User: The target is a DUF4325 domain-containing protein from Cyclobacteriaceae.

Target sequence: MIQLTEILGKPIAILHSDGLKVYDAIMEELVTNGTVELNFEGVSTCTTAFLNASLGKVLINSPKSTDLIQILNADNSTLEKIQWVKQNALDQARREAREESLREYLENA

Starting minibinder: MSEELRRRLEEEYREQLRESGDLWPLEQVRAAREALRRGLDRYSGVEDEEEAELVYLAIVAAIDEILFAGGNLEEILAEKIEEQLKEVR

Modelled complex:
């Protein structure tokens, strides 16, 4: 389980750079344990900038991780932002996969 | 506010727009840019590093809220500044 306030050392998840720290922690947990619980307990402010750099980046790089990441103790405002970030990240991952397939097709045509 | 924090703030704003800029309504992007400008202007003279860091965080949070949900620029910026400064006390 990843306790965000412990990883960040503060009750806020605002900065893109803070998101990158959490991204690294999520990736390590996925490698080590195969699943991860992301615990928002004690987080008073959460931004889309933070979420894009953490959860969003994980999902762009590894879309199948969607079912391996559980969100704990997030309030409704944070959950709304999380859902928005997840949808956009998954849409981007699908676009990138399609573009790569098209590029390979054109190169072999 | 230190030159380092100003650079970090501008970089955070640029990064946020680079990743999600096309997803935001244009009116909210304009309001967020104005929030950045007003925050930098109003708090440019803050020399205490701990206070300057809180102001920086408040401006980033205000920008995010304006981008995500819209709303009144003056109210949101003031609320975020007040919230961050109160957490020090």
């Amino acid at each position: 389980m990843i306790q965000l306030t412990e990883i960040l050392g503060k009750p806020i998840a605002i900065l893109h750079s803070d998101g990158l720290k959490v991204y690294d922690a999520i990736m390590e947990e996925l490698v080590t344990n195969g699943t991860v619980e992301l615990n928002f307990e004690g987080v008073s402010t959460c931004t889309t900038a933070f979420l894009n750099a953490s959860l969003g980046k994980v999902l762009i790089n590894s879309p199948k991780s969607t079912d391996l990441i559980q969100i704990l103790n997030a309030d409704n405002s944070t959950l709304e932002k999380i859902q928005w970030v997840k949808q956009n990240a998954l849409d981007q991952a699908r676009r990138e996969a399609r573009e790569e397939s098209l590029r390979e097709y054109l190169e072999n045509a | 506010m230190s030159e380092e924090l100003r650079r970090r703030l501008e970089e955070e704003y640029r990064e946020q727009l680079r990743e999600s800029g096309d997803l935001w309504p244009l009116e909210q992007v304009r309001a967020a840019r104005e929030a950045l400008r007003r925050g930098l202007d109003r708090y440019s003279g803050v020399e205490d590093e701990e206070e300057a860091e809180l102001v920086y965080l408040a401006i980033v949070a205000a920008i995010d809220e304006i981008l995500f949900a819209g709303g009144n620029l003056e109210e949101i910026l003031a609320e975020k500044i007040e919230e961050q400064l109160k957490e020090v006390r």

All structures and binding effects here are computed predictions, not measurements.

Do you think the binder substitutions p.Leu23Val, p.Tyr56Trp and p.Phe68Glu push affinity up or down? On the target, Leu23 touches Trp84 and Asn88, Tyr56 touches Leu15, and Phe68 touches Thr48, Glu80, Lys81 and Trp84.

Reply: Sharply down, by prediction, with no reliable binding arrangement. Glutamate near target Glu80 may be unfavorable, but the three effects cannot be separated.

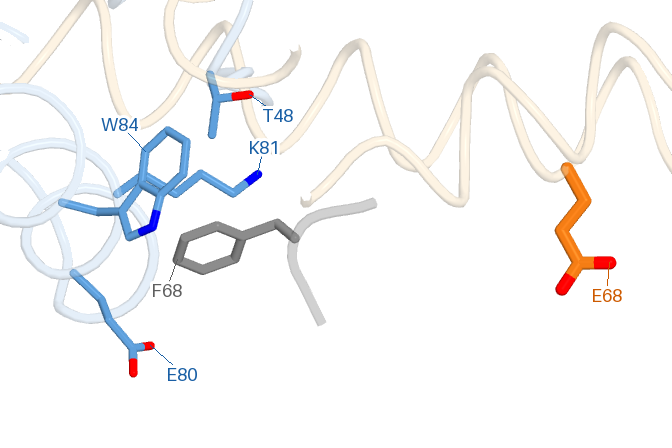
p.Phe68Glu overlaid on the parent's pose near Glu80 and Trp84, with the old side chain gray, the new orange and target residues blue. Dashes in these pictures mark polar contacts in a single prediction; the text goes by what most predictions agree on, which may be fewer bonds.

User: What happens with p.Glu12Leu, p.Glu15Arg and p.Asp64Glu? Both helix 1 glutamates hydrogen-bond to target His16, while Asp64 in helix 3 bonds to target Thr48, Ala49 and Lys81.

Reply: Predicted binding deteriorates. Leu12 and Arg15 make no lasting contact, and Glu64 keeps Thr48 but loses Ala49 and Lys81, perhaps because it is too long.

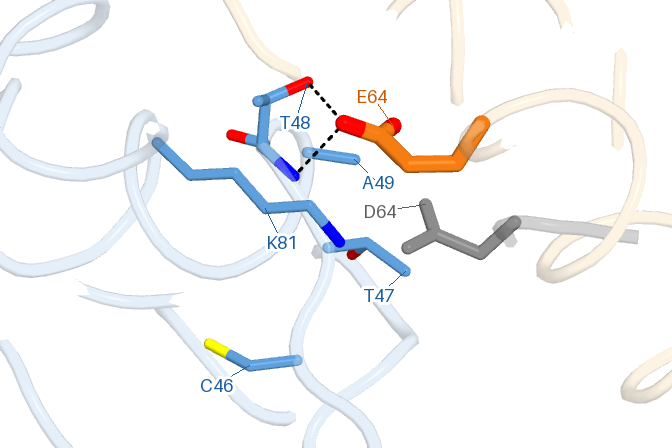
p.Asp64Glu beside target Thr48, Ala49 and Lys81.

User: Is binding lower or higher after p.Ser20Thr with p.Asp64Thr? Ser20 grazes target Asn52 and Trp84; Asp64 holds the Thr48 site.

Reply: Much lower in the model, which cannot place the mutant confidently. Threonine may lack the charge and reach to replace Asp64.

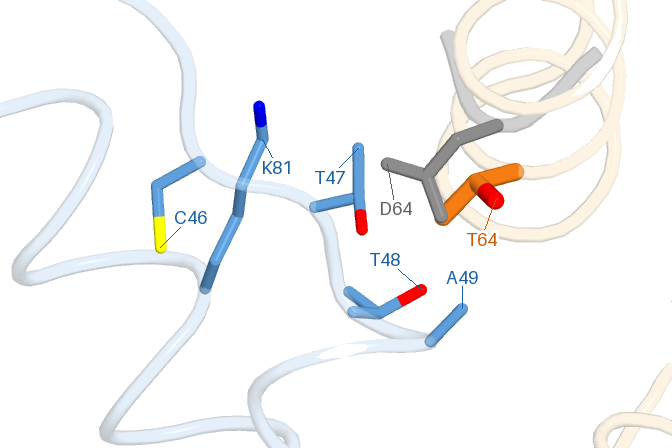
p.Asp64Thr beside target Thr47, Thr48 and Ala49.

User: Is the interaction reinforced by p.Phe68Ile alone, where the ring lies against target Lys81 and Trp84?

Reply: No, it is predicted to be badly undermined, leaving no dependable pose. Branched isoleucine probably cannot cover this patch as a flat ring does.

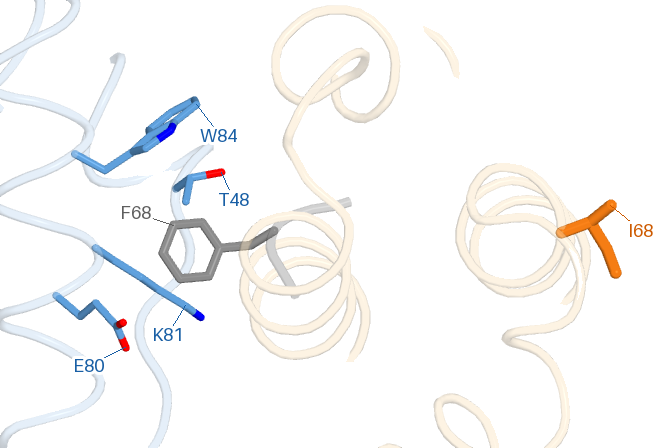
p.Phe68Ile overlaid on the parent's pose near target Lys81 and Trp84.

User: Which way do p.Ser20Arg and p.Leu57Met move affinity? Ser20 skims target Asn52, and Leu57 in helix 3 rests on target Ile14 and Leu15.

Reply: Down, as computed. Met57 keeps those partners and adds target Ile12. Arg20 meets Asn52 but approaches target Arg95, so charge repulsion is a plausible cause.

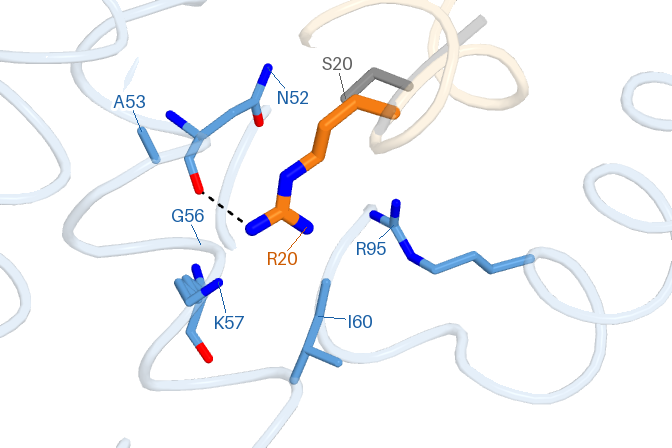
p.Ser20Arg near target Asn52 and Arg95, with the parent overlaid on the new pose.

User: What about p.Glu12Asp with p.Tyr56Val? Both original residues touch target Leu15, and Glu12 also binds the His16 backbone.

Reply: Modelled binding deteriorates, and the binder shifts. Asp12 bonds to the backbone of target His16 and Ser17, but neither shorter side chain holds Leu15, which may explain the loss.

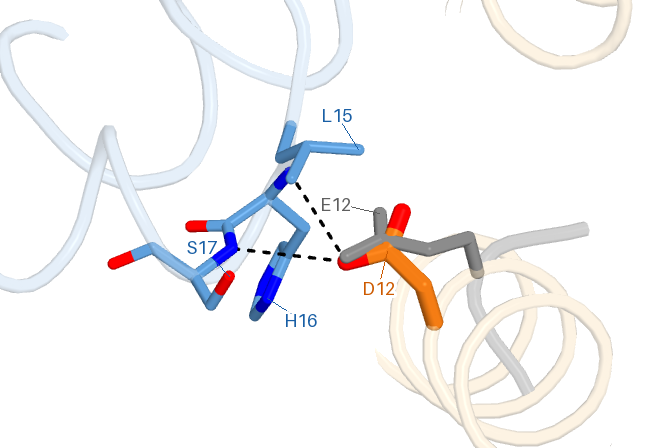
p.Glu12Asp beside target Leu15, His16 and Ser17.

User: Is binding lower or higher after p.Leu23Gln, where helix 1 meets target Trp84 and Asn88?

Reply: Essentially the same, by prediction, so the parent stays. Glutamine keeps both contacts and hydrogen-bonds to target Asn52, suggesting this spot tolerates a polar tip.

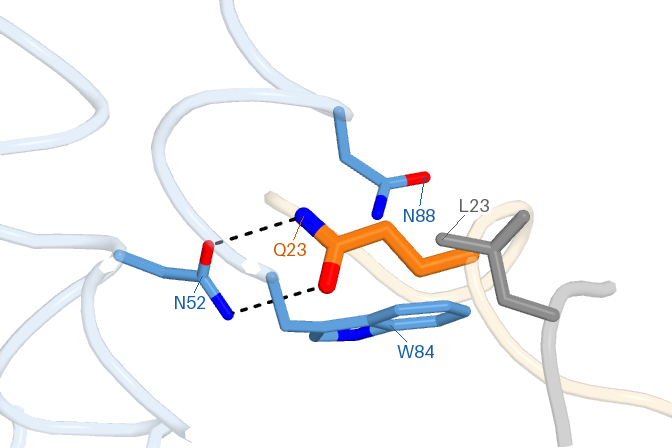
p.Leu23Gln among target Asn52, Trp84 and Asn88.

User: Does p.Tyr56His reinforce the interaction? This helix 3 tyrosine touches only target Leu15.

Reply: No, the model has it severely undermined, with no trustworthy placement. One contact hardly explains that much; tyrosine may also support the binder's fold.

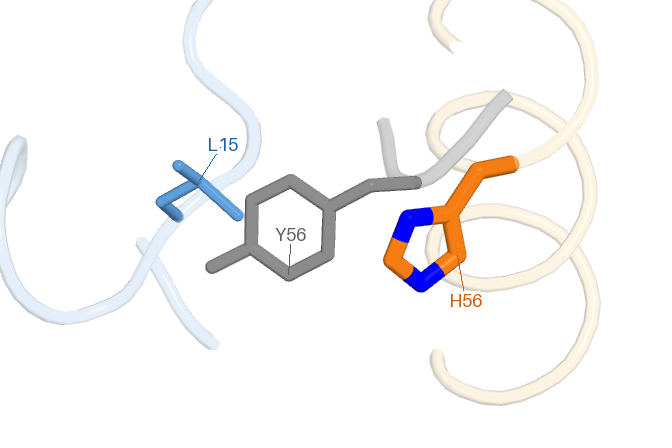
p.Tyr56His beside target Leu15.

User: Do p.Leu54Asn and p.Leu57Pro, both in helix 3, push affinity up or down? Leu54 has no regular partner, while Leu57 touches target Ile14 and Leu15.

Reply: Strongly up in the prediction, making this mutant the parent. Pro57 keeps both contacts and Asn54 makes none. The binder shifts, bringing its Ala61, Val88 and Asp22 to target Ile14, Ile12 and Arg95, respectively, though Asp64 loses target Lys81. The repositioning may account for the gain.

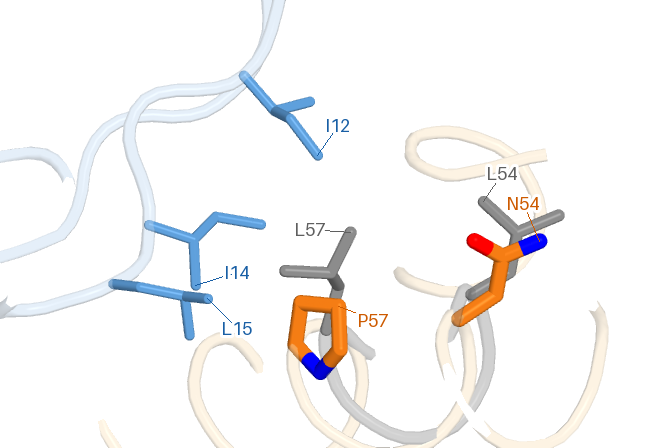
p.Leu57Pro and p.Leu54Asn, with target Ile12, Ile14 and Leu15.

User: What happens with p.Ser20Gly, p.Asp64Thr and p.Phe68Leu? On the target, Ser20 brushes Asn52, Asp64 bonds to Thr48 and Ala49, and Phe68 covers the Trp84 patch.

Reply: Predicted binding deteriorates greatly, and no convincing complex forms. Removing both the carboxylate and the ring probably strips two neighboring anchors.

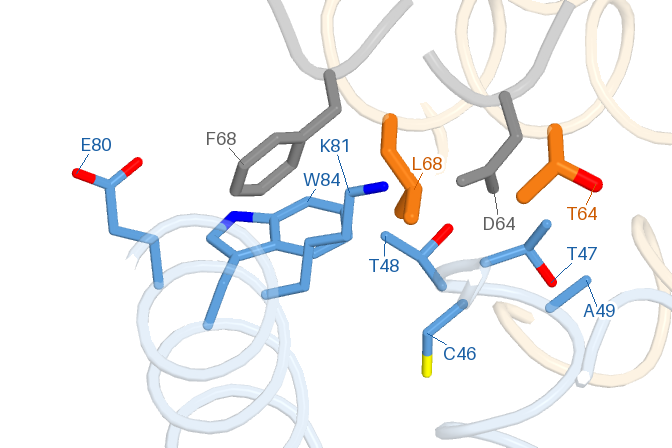
p.Phe68Leu and p.Asp64Thr overlaid on the parent's pose near target Thr48 and Trp84.

User: Is binding lower or higher after p.Pro57Leu, which restores leucine against target Ile14 and Leu15?

Reply: Higher, as modelled, and this becomes the parent. Leu57 keeps both partners and likely suits a helix better. Binder Arg14 gains target Leu106, while Tyr56 and Val60 leave target Leu15. Only p.Leu54Asn now differs from the start, so it appears responsible for the earlier gain, though no direct contact explains why.

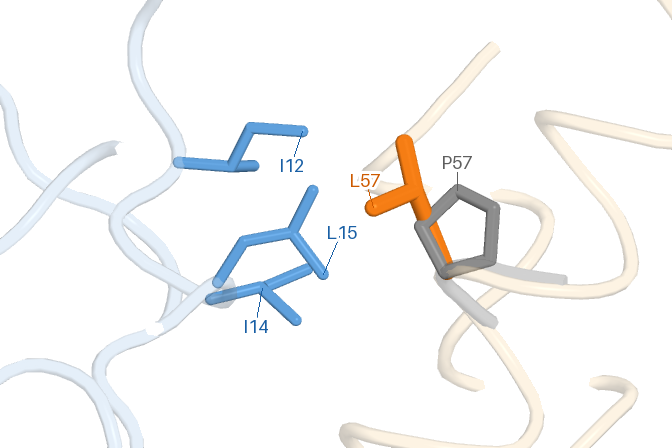
p.Pro57Leu beside target Ile14 and Leu15, with the parent overlaid on the new pose.

User: Is the interaction reinforced by p.Asp22Trp? This helix 1 aspartate bonds through its backbone to target Arg98 and lies against the like-charged Glu99.

Reply: No, it is predicted to be heavily undermined, with an uncertain pose. The bulky ring may not fit in this parent.

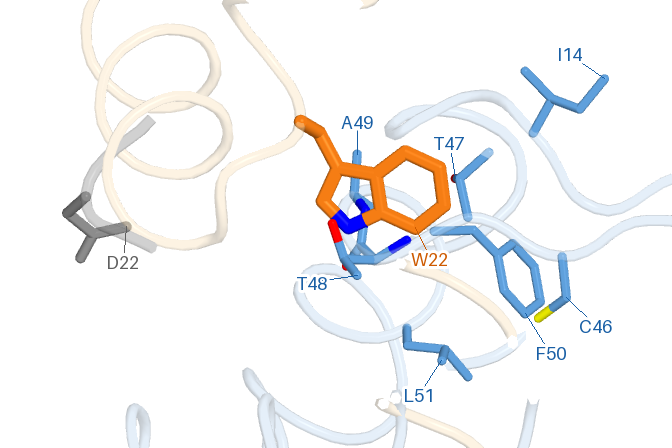
p.Asp22Trp overlaid on the parent's pose, with target Ile14 and Cys46 through Leu51.

User: Does affinity go up or down when p.Asp22Trp comes with p.Gln84Lys? Asp22 sits by target Arg98, and Gln84 in helix 4 hydrogen-bonds to target Thr45.

Reply: Far down in the model, again without a credible arrangement. Tryptophan alone does likewise, so lysine's own effect is unclear.

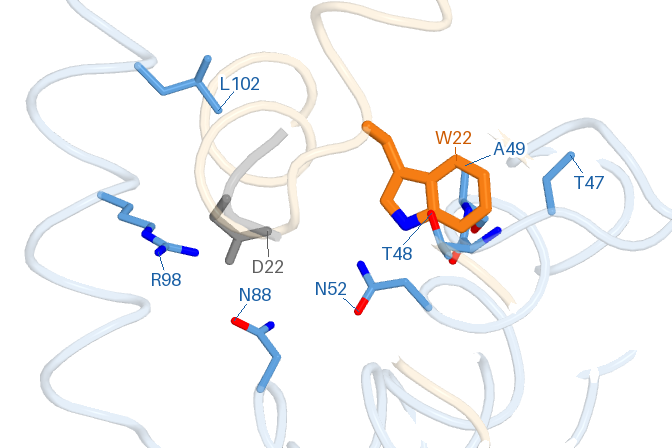
p.Asp22Trp overlaid on the parent's pose, with target Asn52, Asn88 and Arg98.

User: What happens with p.Asp22Trp, p.Pro25Ser and p.Glu87Leu? Asp22 and the loop residue Pro25 contact target Arg98, while Glu87 in helix 4 hydrogen-bonds to target Ser44.

Reply: Predicted binding improves, and all three carry forward. Trp22 nestles among target Asn52, Asn88, Arg95, Arg98 and Glu99, while Ser25 and Leu87 make only glancing contact. Removing proline may loosen the loop enough to seat the ring, but neither companion substitution is tested alone.

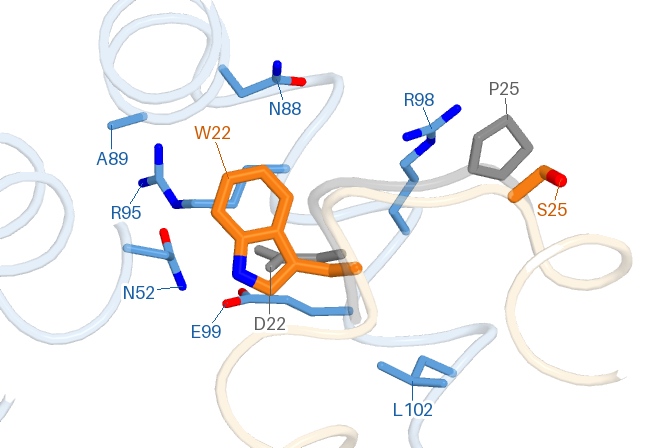
p.Asp22Trp and p.Pro25Ser near target Asn88, Arg95 and Arg98.

User: Is binding lower or higher after p.Gln16Pro, p.Glu65Leu and p.Phe68Leu? On the target, Gln16 contacts His16 and Ala49, Glu65 forms a salt bridge with Lys81, and Phe68 touches Glu80, Lys81 and Trp84.

Reply: Much lower, by prediction. Pro16 loses Ala49 and a hydrogen bond to His16, Leu65 cannot pair with Lys81, and Leu68 loses Glu80. Any of these could contribute, as could proline distorting helix 1.

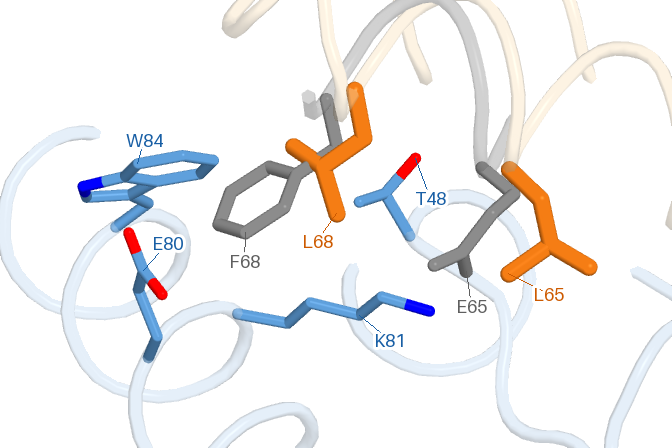
p.Phe68Leu and p.Glu65Leu near target Glu80, Lys81 and Trp84.

User: Does p.Ser20Thr alone reinforce the interaction? Ser20 now touches target Ala49 and hydrogen-bonds to Asn52.

Reply: No, the model leaves it about as is, and the parent stays. Thr20 keeps Ala49 but loses Asn52, so that bond seems dispensable.

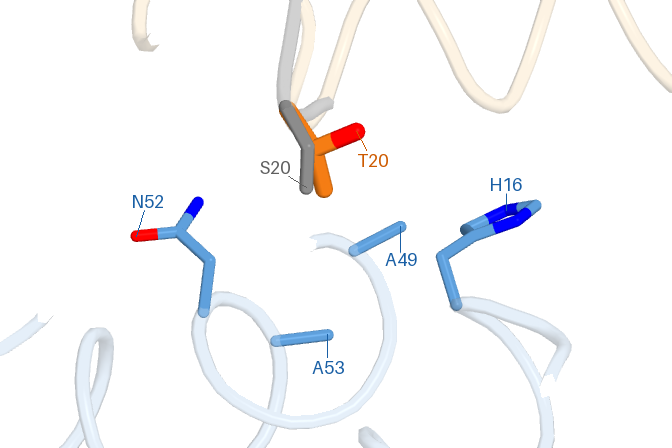
p.Ser20Thr beside target Ala49 and Asn52.

User: Does p.Arg14Leu push affinity up or down? This helix 1 arginine rests on target Leu106 and bonds to the backbone of Leu106 and Ala109.

Reply: Neither direction, the prediction suggests, so arginine is kept. Leu14 only grazes Leu106, implying that those bonds at the target's tail add little.

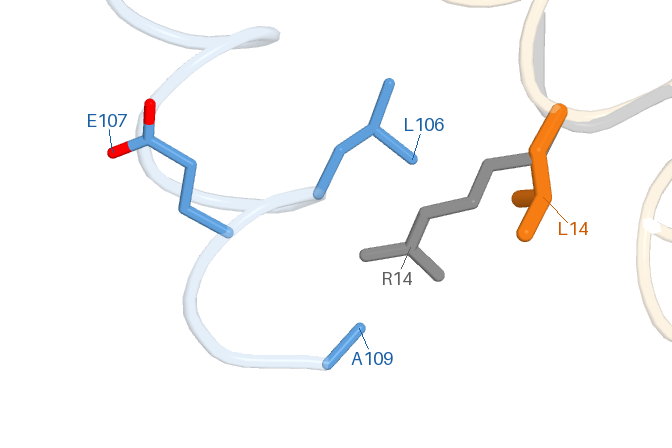
p.Arg14Leu near target Leu106 and Ala109.

User: Which design is best overall, and what does this target want?

Reply: The best carries p.Asp22Trp, p.Pro25Ser, p.Leu54Asn and p.Glu87Leu, and is predicted to bind far better than the start.

Its sequence: MSEELRRRLEEEYREQLRESGWLWSLEQVRAAREALRRGLDRYSGVEDEEEAENVYLAIVAAIDEILFAGGNLEEILAEKIEEQLKLVR

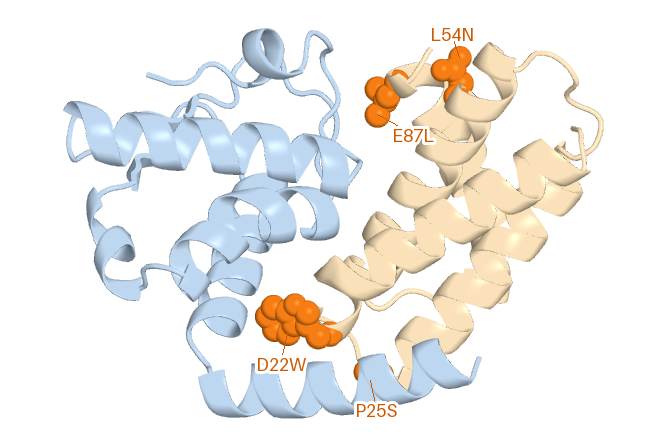
The final complex, with the target pale blue, the binder pale orange and side chains differing from the start as orange spheres.

The predictions favor an aromatic ring at binder position 68 against target Lys81 and Trp84, and a short carboxylate at 64 bonding to target Thr48, although Asp64 is never changed alone. Leucine at 57 suits target Ile14 and Leu15, supported by tyrosine at 56 and asparagine at 54, which seems to act indirectly. Binder Leu26, Val29 and Arg33 also meet the target's last helix around Tyr105, but are untested.

Tryptophan at 22 fills the site by target Asn88 and Arg98, but is favored only alongside Ser25 and Leu87. Position 20 appears to prefer serine or threonine, while 14 and 23 tolerate some change. The predictions argue against aliphatic or acidic residues at 68 and histidine at 56 and, less certainly, against replacing Asp64 or placing a positive charge at 20, near target Arg95.